# Mutating an antibody against protein unc-119 homolog A

The target, from protein unc-119 homolog A: LSRGTVMPQGKKTEREHGDKKDIDPNAGRFVRYQFTPAFLRLRQVGATVEFTVGEKPINNFRMIERHYFRDQLLKSFDFEFGFCIPSSKNTCEHIYEFPQLSEDLIREMIIHPYETQSDSFYFVDNKLVMHNKADYSYSGGP

The starting antibody variable domains: VH: QVQLVQSGAEVKKPGSSVKVSCKASGGISNSYIVSWVRQAPGQGLEWMGGILPFDGEANYAQKFQGRVTITADESSAYMELSSLRSEDTAVYYCATEDIPQNLLAFDYWGQGTLVTVSS VL: DIQMTQSPSTLSASVGDRVTITCRASQNIGDNLAWYQQKPGKAPNLLIYKASSLQTGVPSRFSGSGSGTEFTLTISSLQPDDLATYYCQQSSRGKTFGQGTKVEVK

The two are predicted to dock like this:
Amino acid sequence: LSRGTVMPQGKKTEREHGDKKDIDPNAGRFVRYQFTPAFLRLRQVGATVEFTVGEKPINNFRMIERHYFRDQLLKSFDFEFGFCIPSSKNTCEHIYEFPQLSEDLIREMIIHPYETQSDSFYFVDNKLVMHNKADYSYSGGP
Amino acid sequence: QVQLVQSGAEVKKPGSSVKVSCKASGGISNSYIVSWVRQAPGQGLEWMGGILPFDGEANYAQKFQGRVTITADESSAYMELSSLRSEDTAVYYCATEDIPQNLLAFDYWGQGTLVTVSS
Amino acid sequence: DIQMTQSPSTLSASVGDRVTITCRASQNIGDNLAWYQQKPGKAPNLLIYKASSLQTGVPSRFSGSGSGTEFTLTISSLQPDDLATYYCQQSSRGKTFGQGTKVEVK
Repeated sequence: LSRGTVMPQGKKTEREHGDKKDIDPNAGRFVRYQFTPAFLRLRQVGATVEFTVGEKPINNFRMIERHYFRDQLLKSFDFEFGFCIPSSKNTCEHIYEFPQLSEDLIREMIIHPYETQSDSFYFVDNKLVMHNKADYSYSGGP
Repeated sequence: QVQLVQSGAEVKKPGSSVKVSCKASGGISNSYIVSWVRQAPGQGLEWMGGILPFDGEANYAQKFQGRVTITADESSAYMELSSLRSEDTAVYYCATEDIPQNLLAFDYWGQGTLVTVSS
Repeated sequence: DIQMTQSPSTLSASVGDRVTITCRASQNIGDNLAWYQQKPGKAPNLLIYKASSLQTGVPSRFSGSGSGTEFTLTISSLQPDDLATYYCQQSSRGKTFGQGTKVEVK
């Protein structure tokens, strides 16, 4: 699906939190990714999200993720994962359909590390339960 | 379903500050981005900034950076504009984006709060 | 900043007329455009989001089209209740509104 560079392979600098029922829903999460410039030319990237479901079933698990360079919205993704089995570890797969970026924008993103940012909003039955943030560098070496 | 009720009209002197409140009715807290938009008399609409009440993260239009502060608690959002000038005379609206609908637009608006800045 | 320019600034039409309002963006905004109706003394009301999607409860005589830099709001058969000022708004970079189009009913 992707060319040996899967989005989750970026370097993380944040402590991970489980998705169990007793997790503080307002606890912020931040992840910092480092990619090579080639990543910006990918049109499709496959990603896998793993999370743990508490005792109650989730009938509609969904994520909206908005990507920005500085104040410019690059894309707003909407992923519906659907039903999640309670008291279990769940794996949800999804494909990012990235827009074509202009050469000027790609250059700016490469020379300004960590000014590309994303907001991920996770919903359980239409209630916001988690807000994760990430920033991105595309100046990593070969 | 969401109703936004704003605080009442205010008359202020130049150089002072104003704080306008916006209370959201209903039980859907934290799934909205709450924004502030103003409209000077006879003029168009101008976005000032917004906040995600879920975690308190706020973002501001560059024009207002440094003069505006947007905050929220469990049921309400607040906008404070400092160093007021006569050109800040306007109706100030709060407005929401319901994130699950992914509208990238404002689906509910408060009734507006007139702030008049005069000496 | 992305500038949003509406035309015309003022429009006068009869009940039953087809009305068209144009909104142009200074940069490509994809379909990140909304249309609002504002009646005198009232807050704006969302009509169209994502360039062409009709908000729940909005009469079907309203429609939106366009992408990139040029967008159109159409009222297929103007009604007396449509006396208002209409604003477009982009959400691709910050949020910017057009200057408004005032629609008067003859």

The site consists mostly of target strands, where hydrophobic I64, L73, F121, F123 and L128 lie among polar R62, R66, H131 and K133. Heavy-chain loops cover most of it, while the third light-chain loop meets target D71 and L73.

All structures and binding outcomes here are computed, not measured. Numbering is sequential along each chain. Each trial mutates the incumbent, the best design so far, at several positions, so explanations are inferences.

## Trial 1: heavy-chain F to W at position 54 and N to I at 102; light-chain N to F at 32

With these mutations installed, the antibody is predicted to be an inferior binder. Heavy-chain W54 loses the phenylalanine's contacts with target N26, V129 and M130, and I102 forfeits hydrogen bonds to target R66 and S76. Light-chain F32 settles against target L73, apparently without compensating.

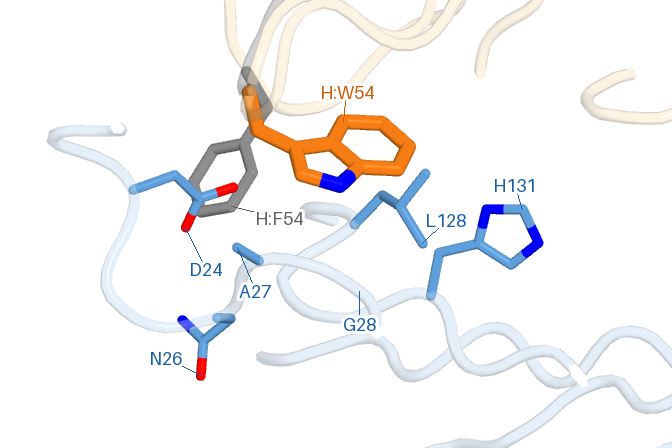
Heavy-chain F to W at position 54 near target L128 and H131, poses overlaid, with the old side chain gray, the new orange and the target blue. Only one of the repeated predictions is pictured each time, with dashes for its possible hydrogen bonds; the text counts only contacts that most of the models share.

## Trial 2: heavy-chain E to K at position 57; light-chain S to H at 92 and R to H at 93

Predicted binding is weaker. Heavy-chain K57 puts a positive charge beside target K133, ending a salt bridge, and light-chain H93 loses the bridge to target D71. These losses seem to outweigh new hydrogen bonds from light-chain H92 and G94.

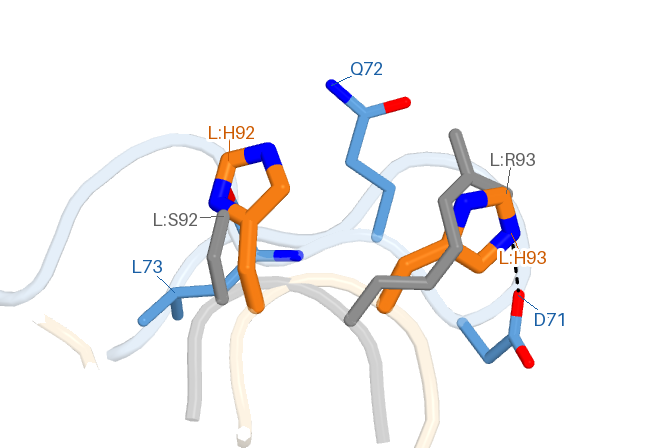
Light-chain S to H at position 92 and R to H at 93, near target D71, Q72 and L73.

## Trial 3: heavy-chain I to D at position 28; light-chain S to V at 92 and R to K at 93

The modeled grip tightens, and this variant becomes the incumbent. Heavy-chain D28 forms a salt bridge with target K127, where isoleucine had no stable partner. Light-chain V92 adds packing against target Q72 and keeps its backbone hydrogen bond to L73. Either gain may help, although light-chain K93 touches target D71 without a salt bridge here.

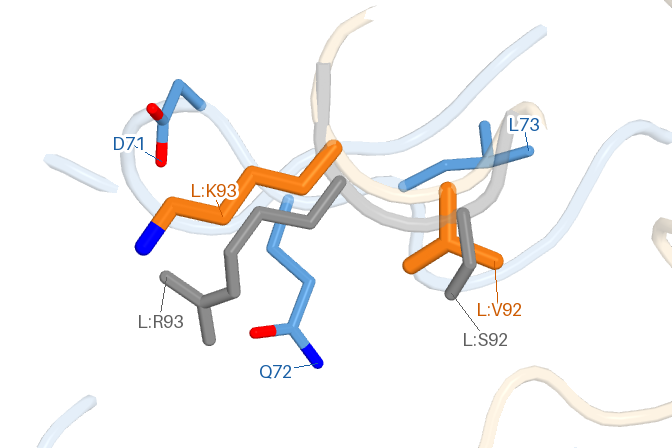
Light-chain S to V at position 92 and R to K at 93, near target D71, Q72 and L73.

## Trial 4: heavy-chain S to E at position 31 and I to L at 33; light-chain V to E at 92

As modeled, these mutations appear to impair binding. Heavy-chain E31 loses serine's hydrogen bond to the target L128 backbone, perhaps being too long, and light-chain E92 stops resting against target Q72. Heavy-chain position 33 only grazes target R66 either way.

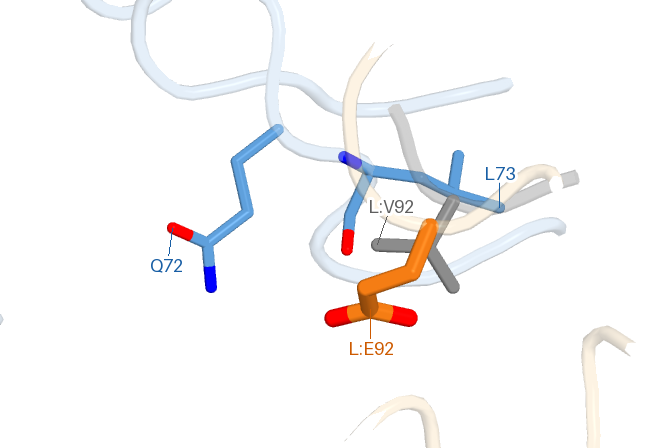
Light-chain V to E at position 92, near target Q72 and L73.

## Trial 5: heavy-chain S to F at position 31 and F to H at 54; light-chain S to T at 91

Against the incumbent, this variant is predicted to bind more weakly. Heavy-chain F31 has no hydroxyl to offer the target L128 backbone, and the smaller, more polar H54 loses target H131. Light-chain T91 makes no stable contact.

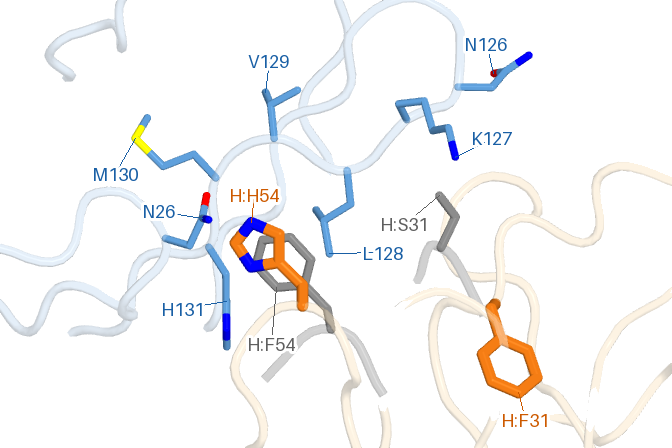
Heavy-chain S to F at position 31 and F to H at 54, near target L128 and H131.

## Trial 6: heavy-chain L to F at position 52 and I to G at 99; light-chain S to P at 91

Affinity is estimated to be far below the incumbent's. Glycine removes the heavy-chain side chain covering target I64, F121 and F123, probably leaving a hydrophobic gap. Heavy-chain F52 also loses target F121. Target R66 gains a hydrogen bond to the light-chain P91 backbone but loses its bridge to heavy-chain E97.

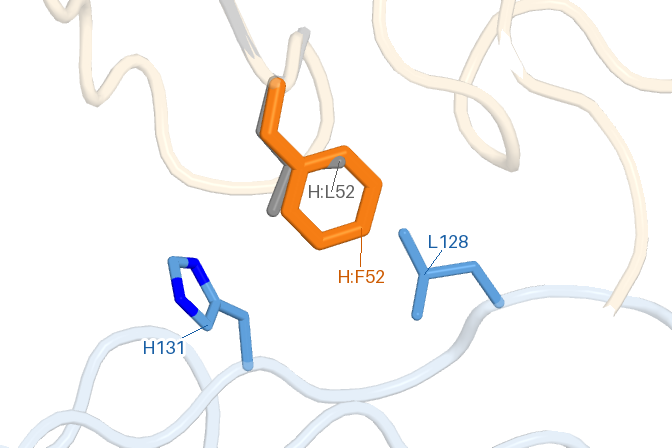
Heavy-chain L to F at position 52, poses overlaid, near target L128 and H131.

## Trial 7: heavy-chain F to L at position 54; light-chain N to F at 32 and V to E at 92

These mutations are expected to make a far inferior binder. Heavy-chain L54 loses target V129 and H131, suggesting that a flat ring matters beyond hydrophobicity. Light-chain F32 and E92 gain interactions with target L73 and Q72, so contacts only partly explain the large drop.

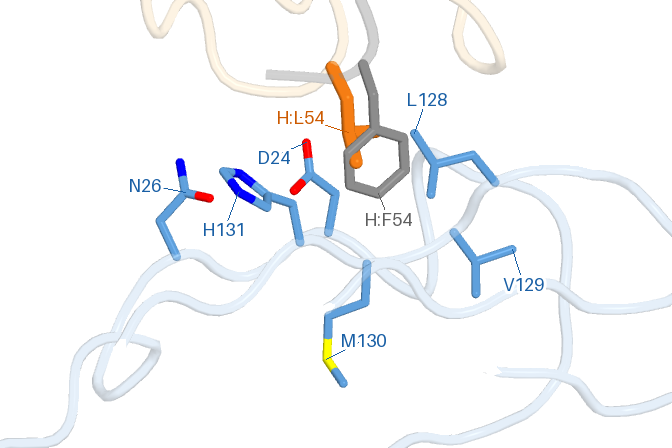
Heavy-chain F to L at position 54, near target V129 and H131.

## Trial 8: heavy-chain D to N at position 28, F to S at 54 and L to D at 104

Computed binding is weaker. In the heavy chain, neutral N28 loses the bridge to target K127, and little S54 cannot cover target L128 through H131. Heavy-chain D104 trades packing against target R66 and L73 for a salt bridge to R66.

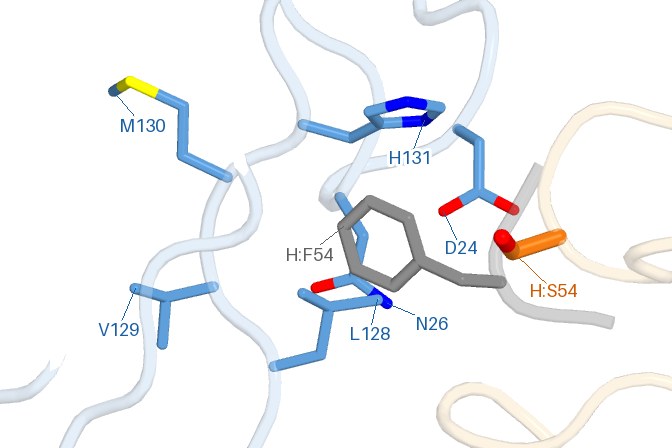
Heavy-chain F to S at position 54, near target D24 and L128.

## Trial 9: heavy-chain E to W at position 97, I to L at 99 and L to W at 104

The predicted grip loosens. Heavy-chain W97 loses the bridge to target R66, while L99 and W104 lose target I64 and L73, respectively. Heavy-chain N102 also loses its hydrogen bonds, suggesting that the added bulk disturbs the loop.

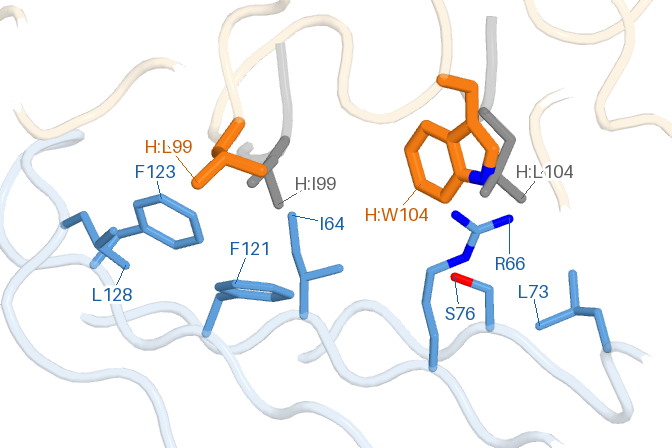
Heavy-chain I to L at position 99 and L to W at 104, near target I64, R66 and L73.

## Trial 10: heavy-chain N to Y at position 30 and D to E at 55; light-chain S to T at 91

In the model, this combination appears to impair binding. Heavy-chain E55 keeps its charge but touches target H131 without aspartate's hydrogen bond, so length may matter. Heavy-chain Y30 and light-chain T91, like their predecessors, make little or no contact.

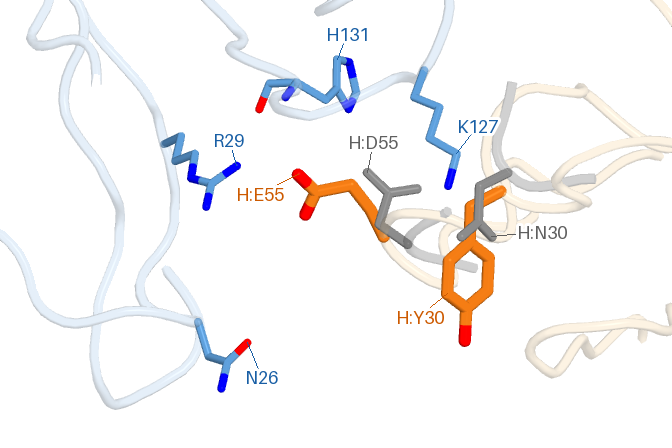
Heavy-chain N to Y at position 30 and D to E at 55, near target K127 and H131.

## Trial 11: heavy-chain F to Y at position 54, P to L at 100 and Q to K at 101

This variant is predicted to bind tighter than the incumbent, and replaces it. Heavy-chain Y54 preserves the ring's contacts and adds a hydrogen bond to the target V129 backbone, presumably through its hydroxyl. Heavy-chain L100 keeps its backbone bond to target R62 and extends its packing from F123 to R62 and N126. Either could contribute, while heavy-chain K101 has no stable partner.

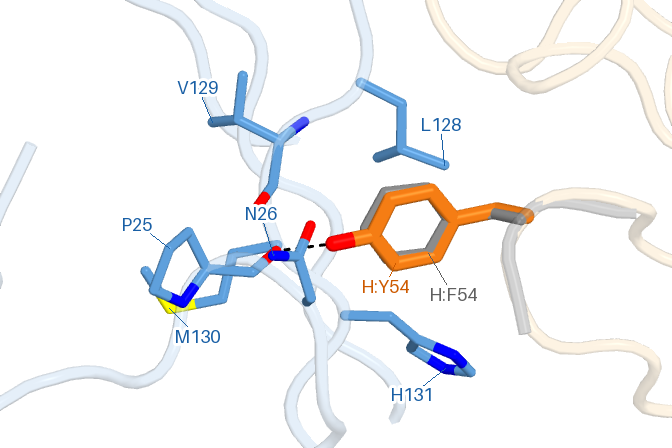
Heavy-chain F to Y at position 54, near target L128 through H131.

## Trial 12: heavy-chain L to N at position 52, D to S at 55 and L to D at 100

With these mutations, the prediction is an inferior binder. Polar heavy-chain N52 gives up leucine's packing against target F121, L128 and H131, and S55 loses the hydrogen bond to target H131. Heavy-chain D100 gains a bridge to target R62 and a hydrogen bond to N126, apparently too little in return.

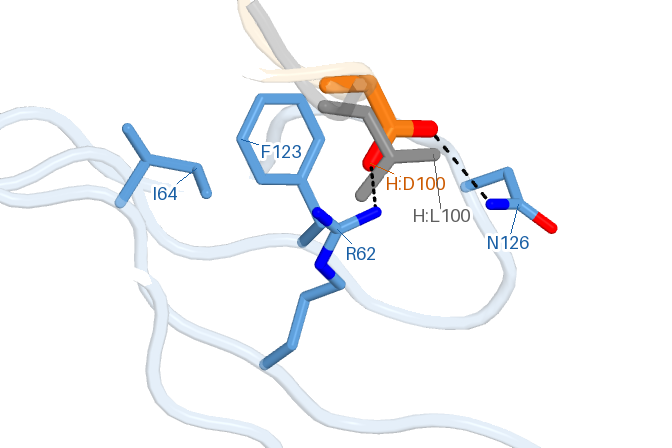
Heavy-chain L to D at position 100, near target R62 and N126.

## Trial 13: heavy-chain S to M at position 31 and L to I at 52; light-chain V to L at 92

Modeled binding is weaker. Heavy-chain M31 loses the hydrogen bond to target L128. Heavy-chain I52, branching nearer the backbone than leucine, retains only target F121. Light-chain L92 shifts its packing from target Q72 to L73 and loses its backbone bond.

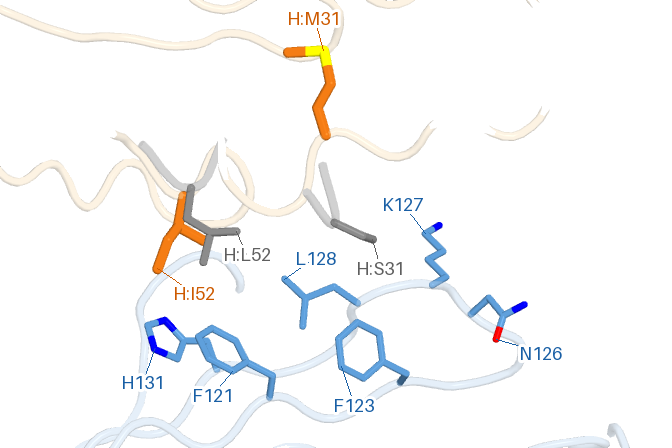
Heavy-chain S to M at position 31 and L to I at 52, near target F121 and L128.

## Trial 14: heavy-chain L to I at position 52, Y to H at 54 and I to V at 99

The computed grip loosens. Heavy-chain I52 again loses target L128 and H131, heavy-chain H54 leaves target V129 through H131, and the shorter heavy-chain V99 misses target I64. Even conservative mutations seem to spoil the fit.

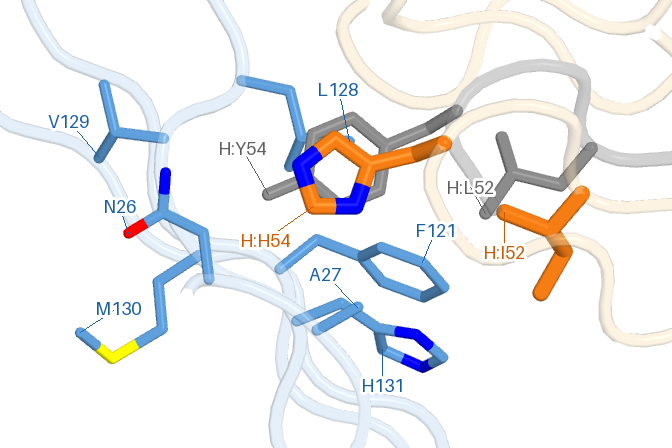
Heavy-chain L to I at position 52 and Y to H at 54, near target F121, V129 and H131.

## Trial 15: heavy-chain E to Y at position 57, E to K at 97 and I to W at 99

Estimated affinity is far lower than the incumbent's. The antibody cannot be placed reliably, so its new contacts are unknown. Removing the acidic partners of target K133 and R66 is one plausible cause.

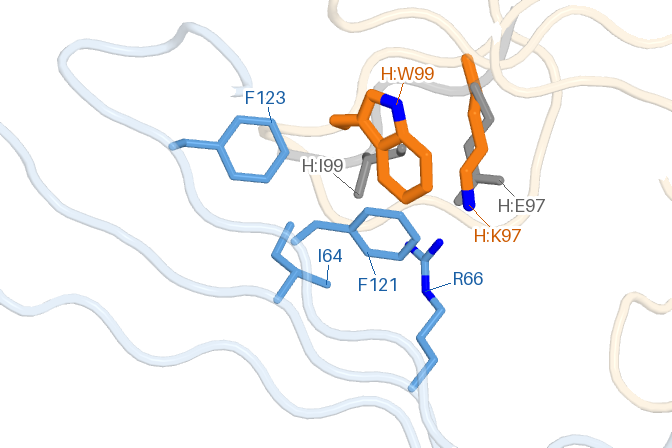
Heavy-chain E to K at position 97 and I to W at 99, near target R66 and F121.

## Trial 16: heavy-chain N to Y at position 30, Y to V at 54 and I to W at 99

These mutations appear to impair modeled binding severely. Heavy-chain V54 loses tyrosine's packing and hydrogen bond, while Y30 remains peripheral. Heavy-chain W99 keeps isoleucine's partners and adds target R66, but its bulk may displace heavy-chain L100, which stops packing against target R62.

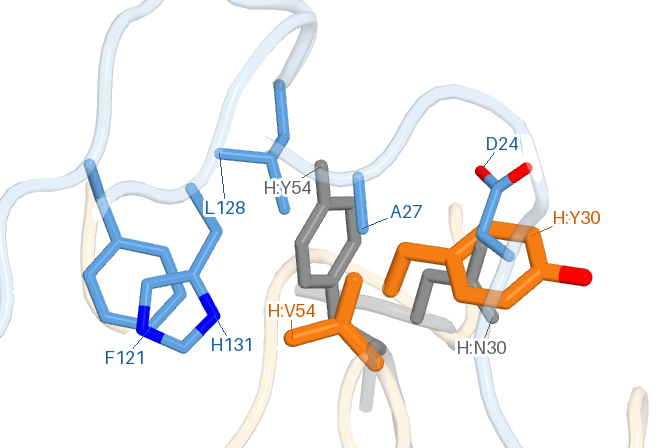
Heavy-chain N to Y at position 30 and Y to V at 54, poses overlaid, near target L128 and H131.

## What this target wants

The best design carries the mutations of trials 3 and 11: VH: QVQLVQSGAEVKKPGSSVKVSCKASGGDSNSYIVSWVRQAPGQGLEWMGGILPYDGEANYAQKFQGRVTITADESSAYMELSSLRSEDTAVYYCATEDILKNLLAFDYWGQGTLVTVSS VL: DIQMTQSPSTLSASVGDRVTITCRASQNIGDNLAWYQQKPGKAPNLLIYKASSLQTGVPSRFSGSGSGTEFTLTISSLQPDDLATYYCQQSVKGKTFGQGTKVEVK

It is predicted to bind better than the start, with moderate confidence in the interface.

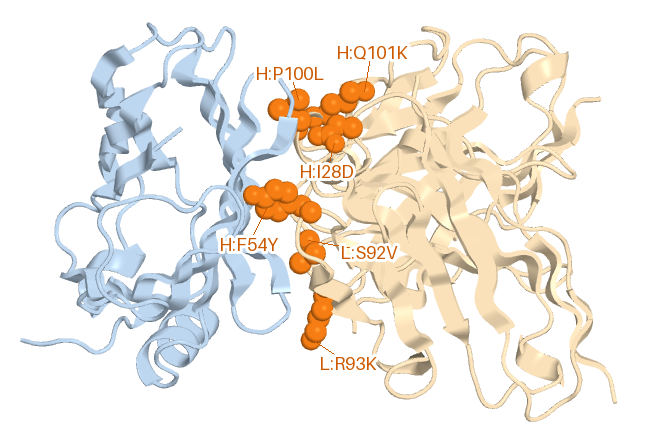
The final complex, target pale blue and binder pale orange, with side chains that differ from the start as orange spheres.

The predictions favor closely fitted heavy-chain packing: tyrosine at 54 along target L128 through H131, leucine at 52 against F121, isoleucine at 99 across I64, F121 and F123, and leucines at 100 and 104 beside F123 and L73.

Around this core, they favor short hydrogen-bonding side chains at heavy-chain S31, D55 and N102, and acids at heavy-chain 28, 57 and 97 facing target K127, K133 and R66. Light-chain V92 meets target Q72 and L73, while light-chain K93 does bridge to target D71 in the final model.

Although no mutation is tested alone, the predictions argue against removing the ring at heavy-chain 54, reshaping 52 or 99, enlarging 31, or reversing those acidic charges.